# Mutating a minibinder against an ACT domain-containing protein

The target is an ACT domain-containing protein from Stella.

Target sequence: MQRPDSQRFDSQHLTAHRSETVSAARLPTACFSLNGRSSPGLMPRVLELFAKRDLVPSAFVARTQGADGDELSIDVQMEGMDRDLADYVARCMRQIVGVEVVLVSEKRFGVTA

Starting minibinder: MSKLSFEELVIEKAKRDVKEPKGDPTLYEGEPYYDEEGNLVATIEVYAKDEGEEYLIYSGKATKKEKEEQ

Modelled complex:
Amino acid sequence: MQRPDSQRFDSQHLTAHRSETVSAARLPTACFSLNGRSSPGLMPRVLELFAKRDLVPSAFVARTQGADGDELSIDVQMEGMDRDLADYVARCMRQIVGVEVVLVSEKRFGVTA
Amino acid sequence: MSKLSFEELVIEKAKRDVKEPKGDPTLYEGEPYYDEEGNLVATIEVYAKDEGEEYLIYSGKATKKEKEEQ
């Protein structure tokens, strides 16, 4: 299949868009889900793990749970984080006092390419 | 009712992360085991179908600290 016919202009899809179509936005998303004891220091300690690496989470959600609000559930998403770093960050989360369960996962983009 | 078991919690978290999969997704949870530090560990994977092909769309590893009784 060749280029379109001469009745069309020559730059149908070549004009400078190459650098914009290849972006890191299509990399997998690292997901972190923590459950632990509710305390005012827990959320800052989790966020520090990203801030000290000059990273801004793509999403951060915290909810109190349990009968008396004594549990804290924290979900964090970080687009484009590599697997080795995500595993390390998850290990750091497990060291935070009061954290009981940590799920570290990778969510892939579900379209072709 | 009791709290969710570790295995049920892992499945529930994975389902929340993968809330709009195409096709009929399949969840596979590995058998839980204890690591060298005594923590309970489980893995989970989710596959979705698109145009008759299965794709891995989610993979994760959950760790639960085992508390000492006081």

All structures and binding effects described here are computed, and none has been measured.

## Trial 1

What happens when the starting design takes K13N, L56M, A62V and K64R together?

The variant ranks far lower, with no reliable placement on the target. In the starting design, Lys13 on the binder's first helix hydrogen-bonds to target Ser33 and Asn35 and lies against Leu103. Asparagine may be too short to do the same. However, the other mutations alter the binder's fourth strand, which pairs with the target, so the cause is not isolated.

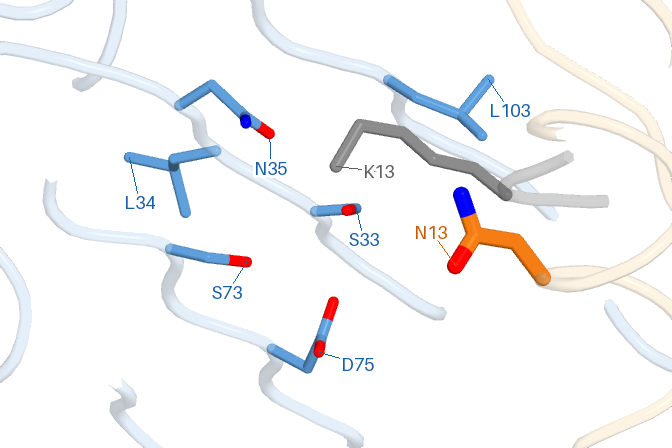
K13N, overlaid on the earlier pose near target Ser33, Asn35 and Leu103, with the old side chain gray, the new one orange and target residues blue. Throughout, dashed lines are the polar contacts of just the one model drawn; some don't hold up in repeat predictions, and the text doesn't count them.

## Trial 2

How does the combination K13H, Y58V and G60L fare?

It is predicted to impair binding severely, and no dependable complex emerges. Besides replacing binder Lys13, it removes the Tyr58 side chain, which hydrogen-bonds to target Ser105 and rests on Lys107. Leucine also adds bulk where binder Gly60 skims target Leu103, Val104 and Ser105. Any of these could contribute.

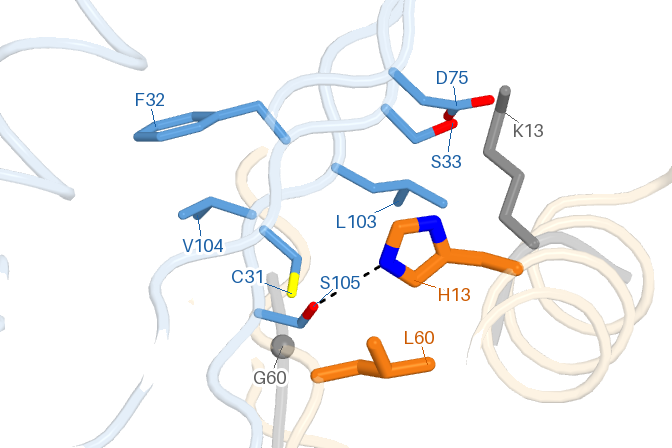
K13H and G60L near target Ser33, Asp75, Leu103 and Ser105.

## Trial 3

What is the effect of K13R with D50G and L56S?

This set is predicted to be very damaging, leaving the binding mode uncertain. Binder Asp50 has no lasting target contact and Leu56 only brushes target Arg108, so suspicion falls on position 13. Arginine keeps the charge, but its broad tip may fit poorly. Glycine and serine could also destabilize the binder's strands.

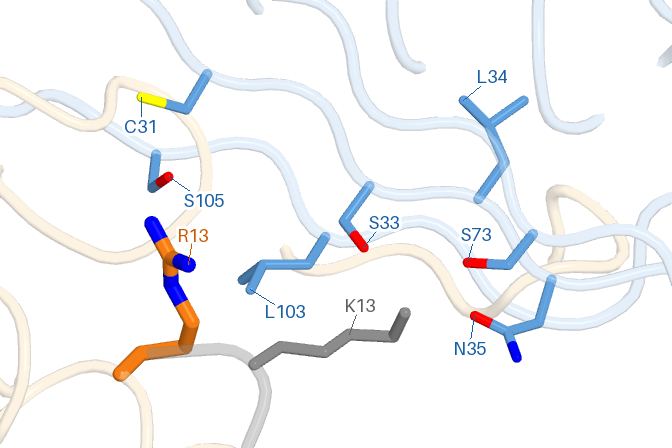
K13R, overlaid on the earlier pose, with target Ser33, Asn35 and Leu103.

## Trial 4

What does K13Y do alone?

It ranks far lower and cannot be docked with confidence. Here position 13 is isolated: a rigid ring replaces a flexible chain whose amine reaches target Ser33 and Asn35. With the asparagine, histidine and arginine variants, this suggests that the site favors lysine's combination of reach, slenderness and charge.

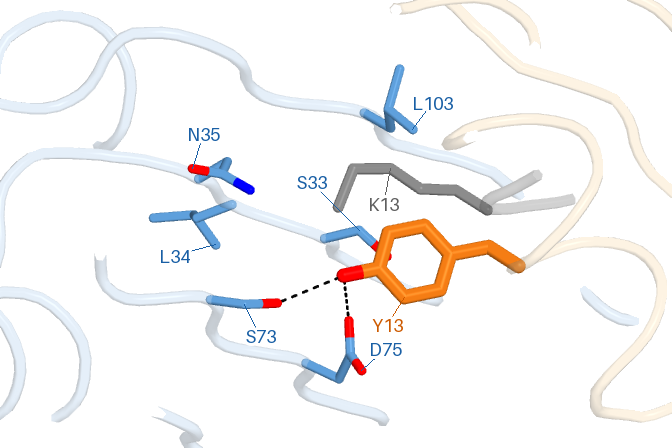
K13Y among target Ser33, Asn35, Asp75 and Leu103.

## Trial 5

How does K61Q, in the binder's fourth strand, compare with the starting design?

It is predicted to improve binding and becomes the current lead. Lysine and glutamine both pair with target Val104 through the backbone, so the contacts do not explain the gain. Removing a positive charge in the vicinity of target Arg94 is one possible reason.

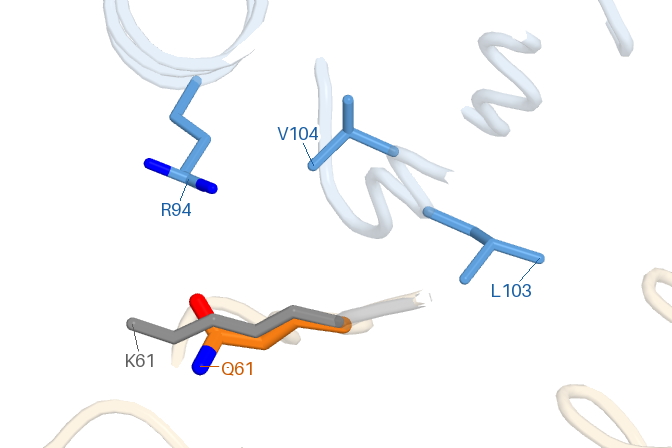
K61Q with target Arg94, Leu103 and Val104.

## Trial 6

What follows from adding R16K, L56D, I57Y and S59D to the current lead?

The set is predicted to be very harmful, and the binder loses its defined position. Binder Arg16 forms a salt bridge with target Asp75, though it also lies near the target's positive Arg63. Binder Ile57 and Ser59 pair by backbone with target Arg108 and Glu106. Aspartate at 59 might repel Glu106, and lysine might bridge less well, but neither is tested alone.

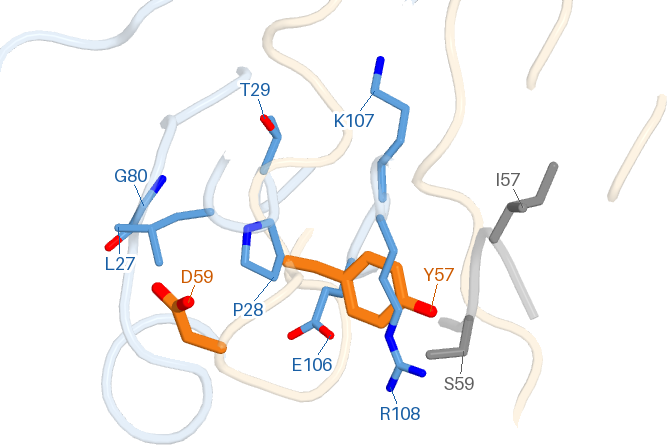
I57Y and S59D, overlaid on the earlier pose, beside target Glu106, Lys107 and Arg108.

## Trial 7

Where do D17A, E20R, L56I and A62S leave the design?

It ranks far below the current lead, without a trustworthy bound structure. In the lead, binder Asp17 touches target Cys31 and has a backbone-mediated hydrogen bond with Lys107, while binder Ala62 sits against target Leu103. Trimming Asp17 or placing a hydroxyl beside that leucine could be costly. Binder Glu20 and Leu56 make only glancing contact.

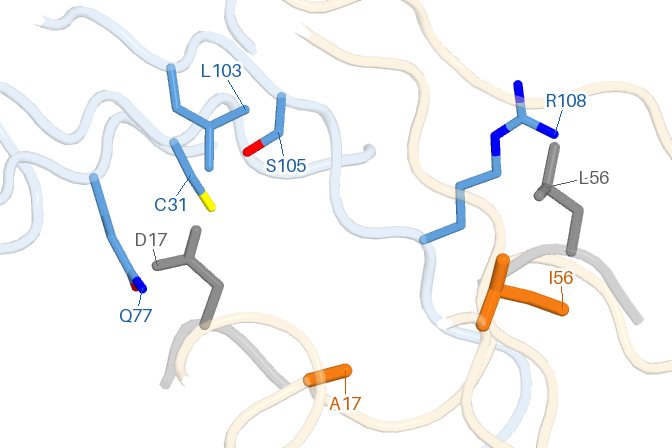
D17A and L56I, overlaid on the earlier pose, with target Cys31, Gln77 and Arg108.

## Trial 8

How does the design respond to F6E, D17V and K22W?

These mutations are predicted to impair binding greatly, and no clear docking remains. Glutamate brings charge to where binder Phe6 grazes the target's nonpolar Val101. Valine replaces the aspartate against target Cys31, and a bulky tryptophan replaces the loop lysine touching target Ala113. Their effects cannot be separated.

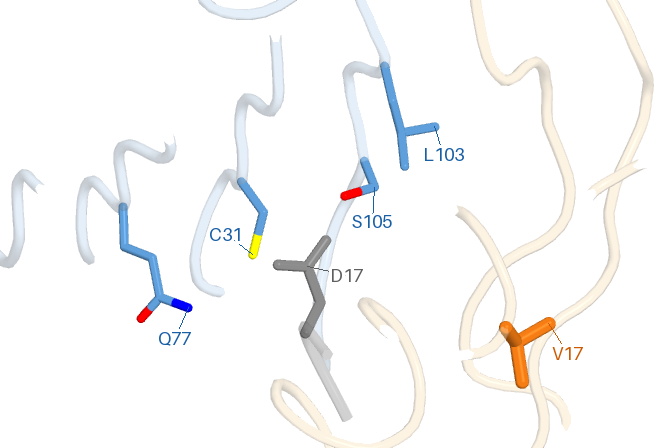
D17V, overlaid on the earlier pose, near target Cys31 and Gln77.

## Trial 9

What comes of L9F, P21Y, Q61T and T63V?

Together they are predicted to be advantageous, and all are carried forward. Binder Leu9 touches only target Val101, whereas Phe9 spreads across Ser33, Asn35, Val101 and Leu103. Binder Tyr21 reaches target Phe109, a contact proline lacks. Binder Thr61 and Val63 keep the backbone bonds to target Val104 and Val102, and their branched side chains suit a strand.

The binder also shifts. Its Phe6 settles on target Val101, and its Lys13 gives up hydrogen bonds to target Ser33 and Asn35 and contact with Leu103, gaining a hydrogen bond to Ser73 and a salt bridge with Asp75. Wider aromatic packing plausibly helps, though no single mutation can be credited.

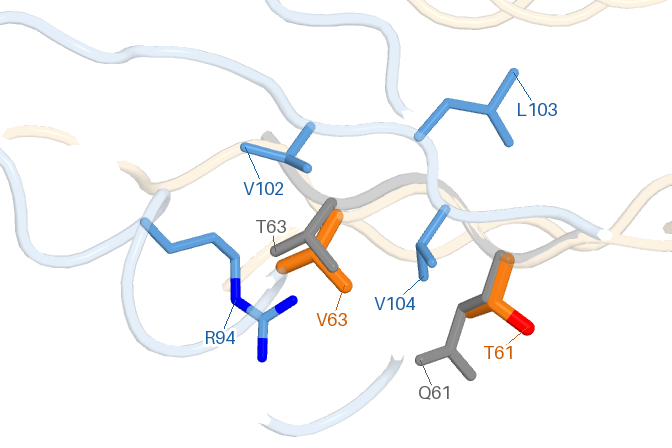
T63V and Q61T with target Arg94, Val102 and Val104.

## Trial 10

What do D17I, Y21L and G60F do to the current lead?

They are predicted to be highly damaging, giving no credible complex. Binder Gly60 lies close to target Leu103, Val104 and Ser105, where a phenyl ring might force the paired strands apart. The set also removes the aspartate against target Cys31 and the tyrosine against target Phe109, so crowding is only one candidate.

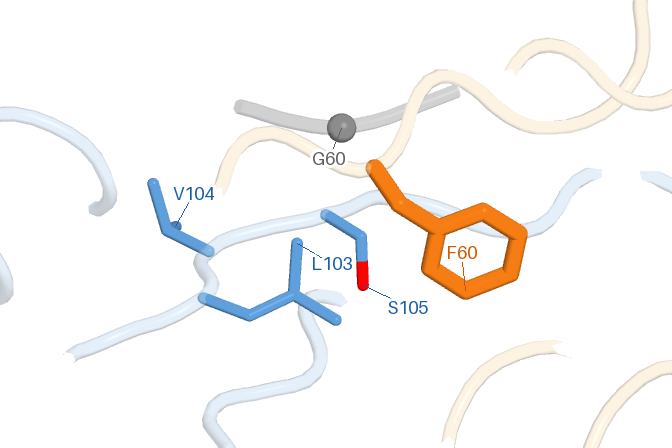
G60F, overlaid on the earlier pose, beside target Leu103, Val104 and Ser105.

## Trial 11

How does a variant with V10I, D50K and E66K rank?

It ranks higher and becomes the current lead. On the binder's third strand, Asp50 only brushes target Thr112, while Lys50 rests against Val111. Binder Ile10 grazes target Leu103 as valine does, and position 66 still has no stable contact. As the pose shifts, binder Lys13 regains target Leu103 and binder Asp17 hydrogen-bonds to target Gln77. The gain may reflect this overall adjustment.

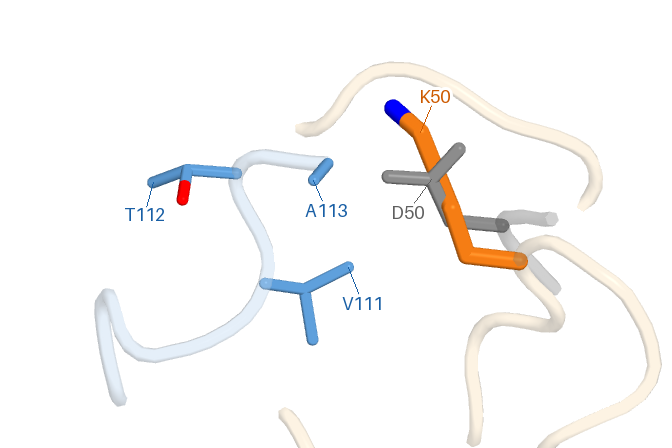
D50K near target Val111, Thr112 and Ala113.

## Trial 12

What changes with R16N, K50E and K64R?

The set is predicted to be tolerated, ranking about level, and is not kept. Binder Asn16 loses the salt bridge to target Asp75, Glu50 leaves target Val111, and Asp17 releases target Gln77. Binder Arg64 stays on target Val101. Either the lost contacts are dispensable, or new ones compensate: binder Asp17 with target Lys107, and binder Ile57 with target Phe109.

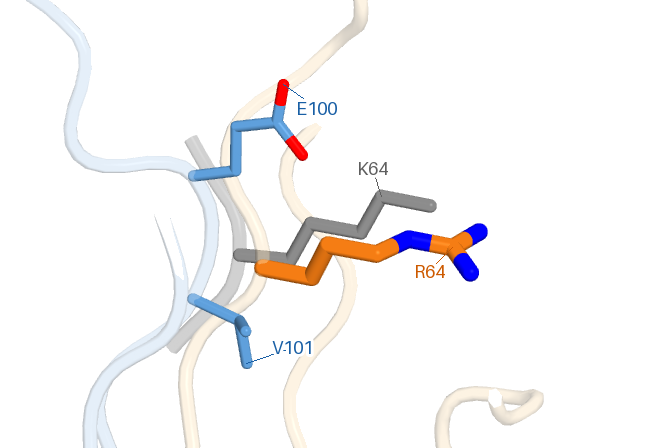
K64R beside target Glu100 and Val101.

## Trial 13

What is the effect of I11V in the binder's first helix?

It is predicted to be harmless but brings no gain, so the current lead stays. Neither side chain holds a target contact, which probably explains why losing a carbon matters little. Binder Ile57 picks up target Phe109 without evident benefit.

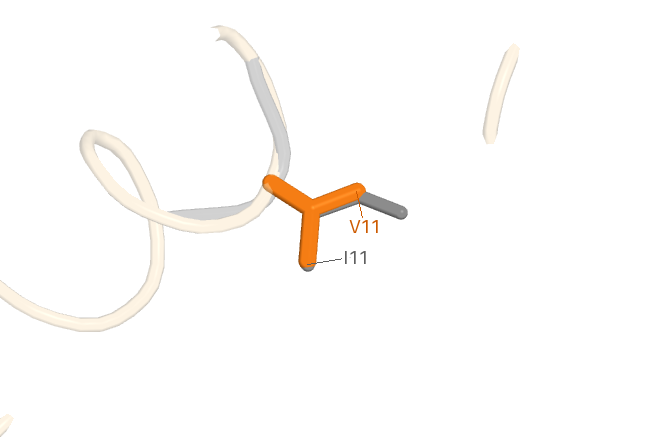
I11V, with the old binder overlaid on the new pose and no target residue close enough to draw.

## Trial 14

What does K64R do on its own?

It ranks about the same and is not adopted. Both side chains lie against target Val101, presumably through their similar hydrocarbon stems. Binder Glu20 also gains contact with target Phe109. This result makes K64R an unlikely cause of the drop in trial 1.

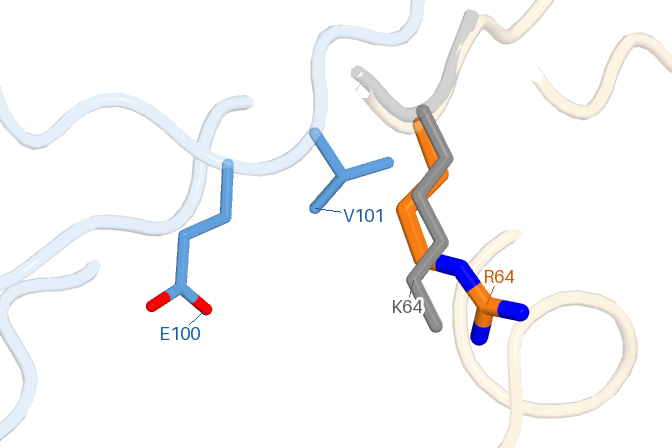
K64R with target Glu100 and Val101.

## Trial 15

How do F6L, I57Y and A62L fare together?

They are predicted to impair binding sharply. Binder Leu6 loses phenylalanine's contact with target Val101, while Tyr57 keeps the backbone bond to target Arg108. Binder Leu62 touches target Val101 as well as Leu103, and binder Phe9 comes off target Ser33. Extra bulk at 62 may disturb the helix's packing, although F6L could do so too.

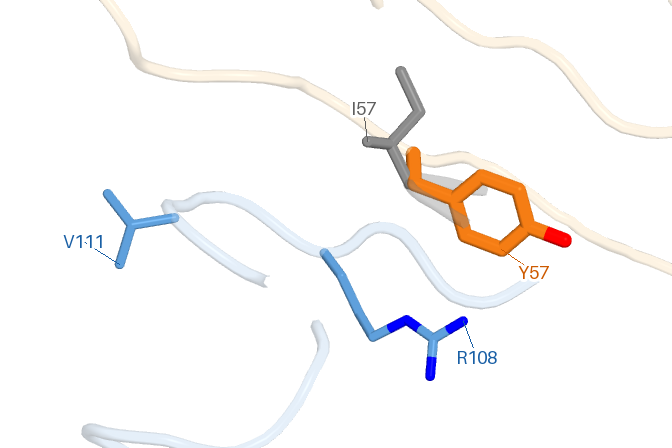
I57Y near target Arg108 and Val111.

## Trial 16

What results from M1H, F9T and E51V?

The variant ranks far lower, and its placement is unresolved. Binder Met1 and Glu51 sit in loops without persistent target contacts, making F9T the likeliest cause. A small, polar threonine probably cannot cover target Ser33, Asn35, Val101 and Leu103 as the ring does, or match the original leucine's nonpolar reach.

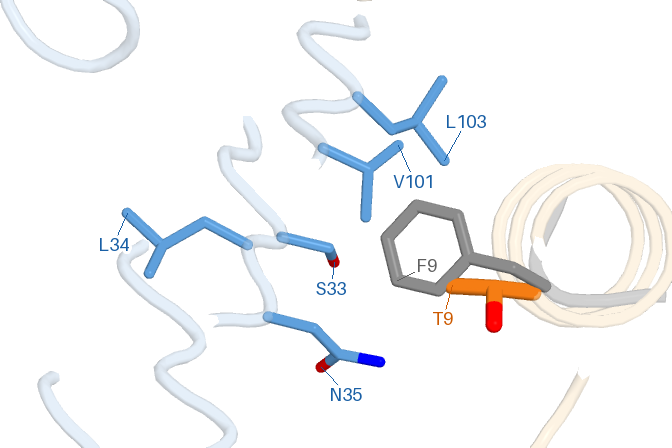
F9T, overlaid on the earlier pose, with target Ser33, Asn35, Val101 and Leu103.

## Trial 17

What happens with K3N, I10F and K65H?

The set is predicted to be harmful, though less so than the previous one. Binder Asn3 loses a faint contact with target Glu71. Binder His65 keeps its bonds to the backbone of target Arg94 and Glu100 and leans on Arg94, but misses the Val99 backbone that lysine reaches. Binder Phe10 and Phe9 gain packing on target Leu103 and Leu34, respectively, while binder Asp17 loses target Gln77. The added packing apparently does not repay the losses.

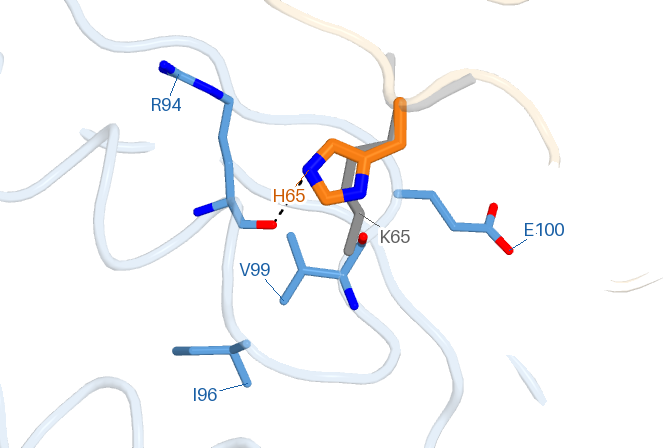
K65H among target Arg94, Ile96, Val99 and Glu100.

## Trial 18

What does A62V do by itself?

It is predicted to be strongly damaging. Valine still touches target Leu103, but binder Phe6 leaves target Val101 and binder Asp17 loses target Gln77. New contacts from binder Glu20 and Ile57 to target Phe109 do not compensate. The space at 62 seems to fit little more than a methyl group, consistent with the earlier sets containing valine, serine or leucine there.

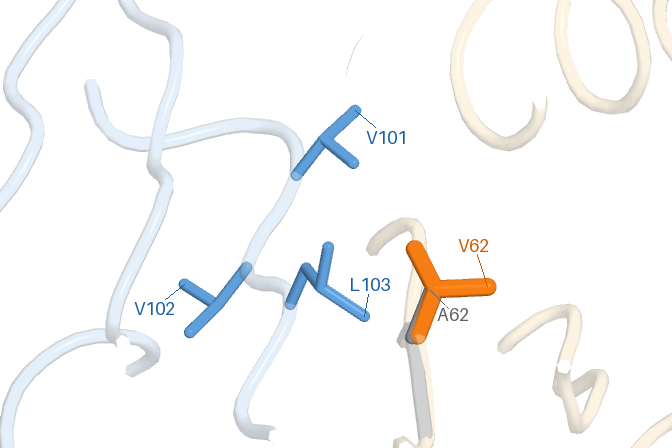
A62V beside target Val101, Val102 and Leu103.

## The final design and what the target favors

The best design comes from trial 11. It carries L9F, V10I, P21Y, D50K, K61T, T63V and E66K, ranks far above the start, and has a confidently predicted interface.

Final sequence: MSKLSFEEFIIEKAKRDVKEYKGDPTLYEGEPYYDEEGNLVATIEVYAKKEGEEYLIYSGTAVKKKKEEQ

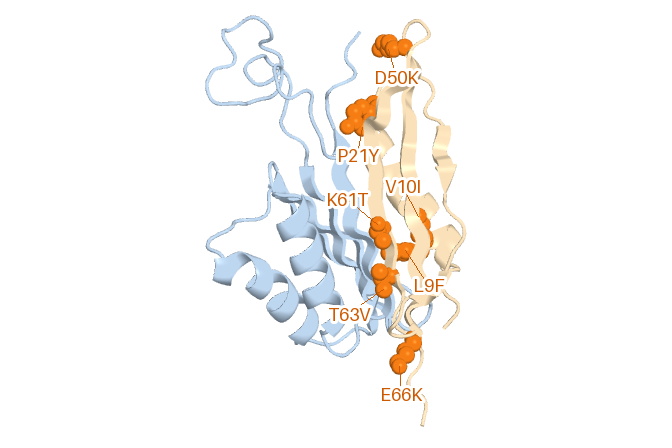
The whole final complex, with the target pale blue, the binder pale orange and side chains that differ from the start as orange spheres.

The predictions favor a binder that pairs with the target's strand, using the backbone of binder positions 57, 59, 61, 63 and 65 against target Arg108, Glu106, Val104, Val102 and Glu100. Uncharged, strand-forming residues suit 61 and 63. The best design also keeps Tyr58 against target Ser105 and Lys107, and Lys65 reaching the backbone of target Arg94 and Val99. Either lysine or arginine serves at 64.

On the binder's helix, the predictions favor phenylalanines at 6 and 9 over target Val101, lysine at 13 toward target Ser73 and Asp75, and aspartate at 17 beside target Cys31 and Gln77. A loop tyrosine at 21 adds packing on target Phe109. Apart from Lys13, these preferences rest on combined mutations. Binder positions 11, 16 and 50 appear more forgiving.

The clearest things to avoid are replacing binder Lys13 and enlarging Ala62. Bulk at Gly60 and a small polar residue at 9 also look unfavorable, though neither is tested alone.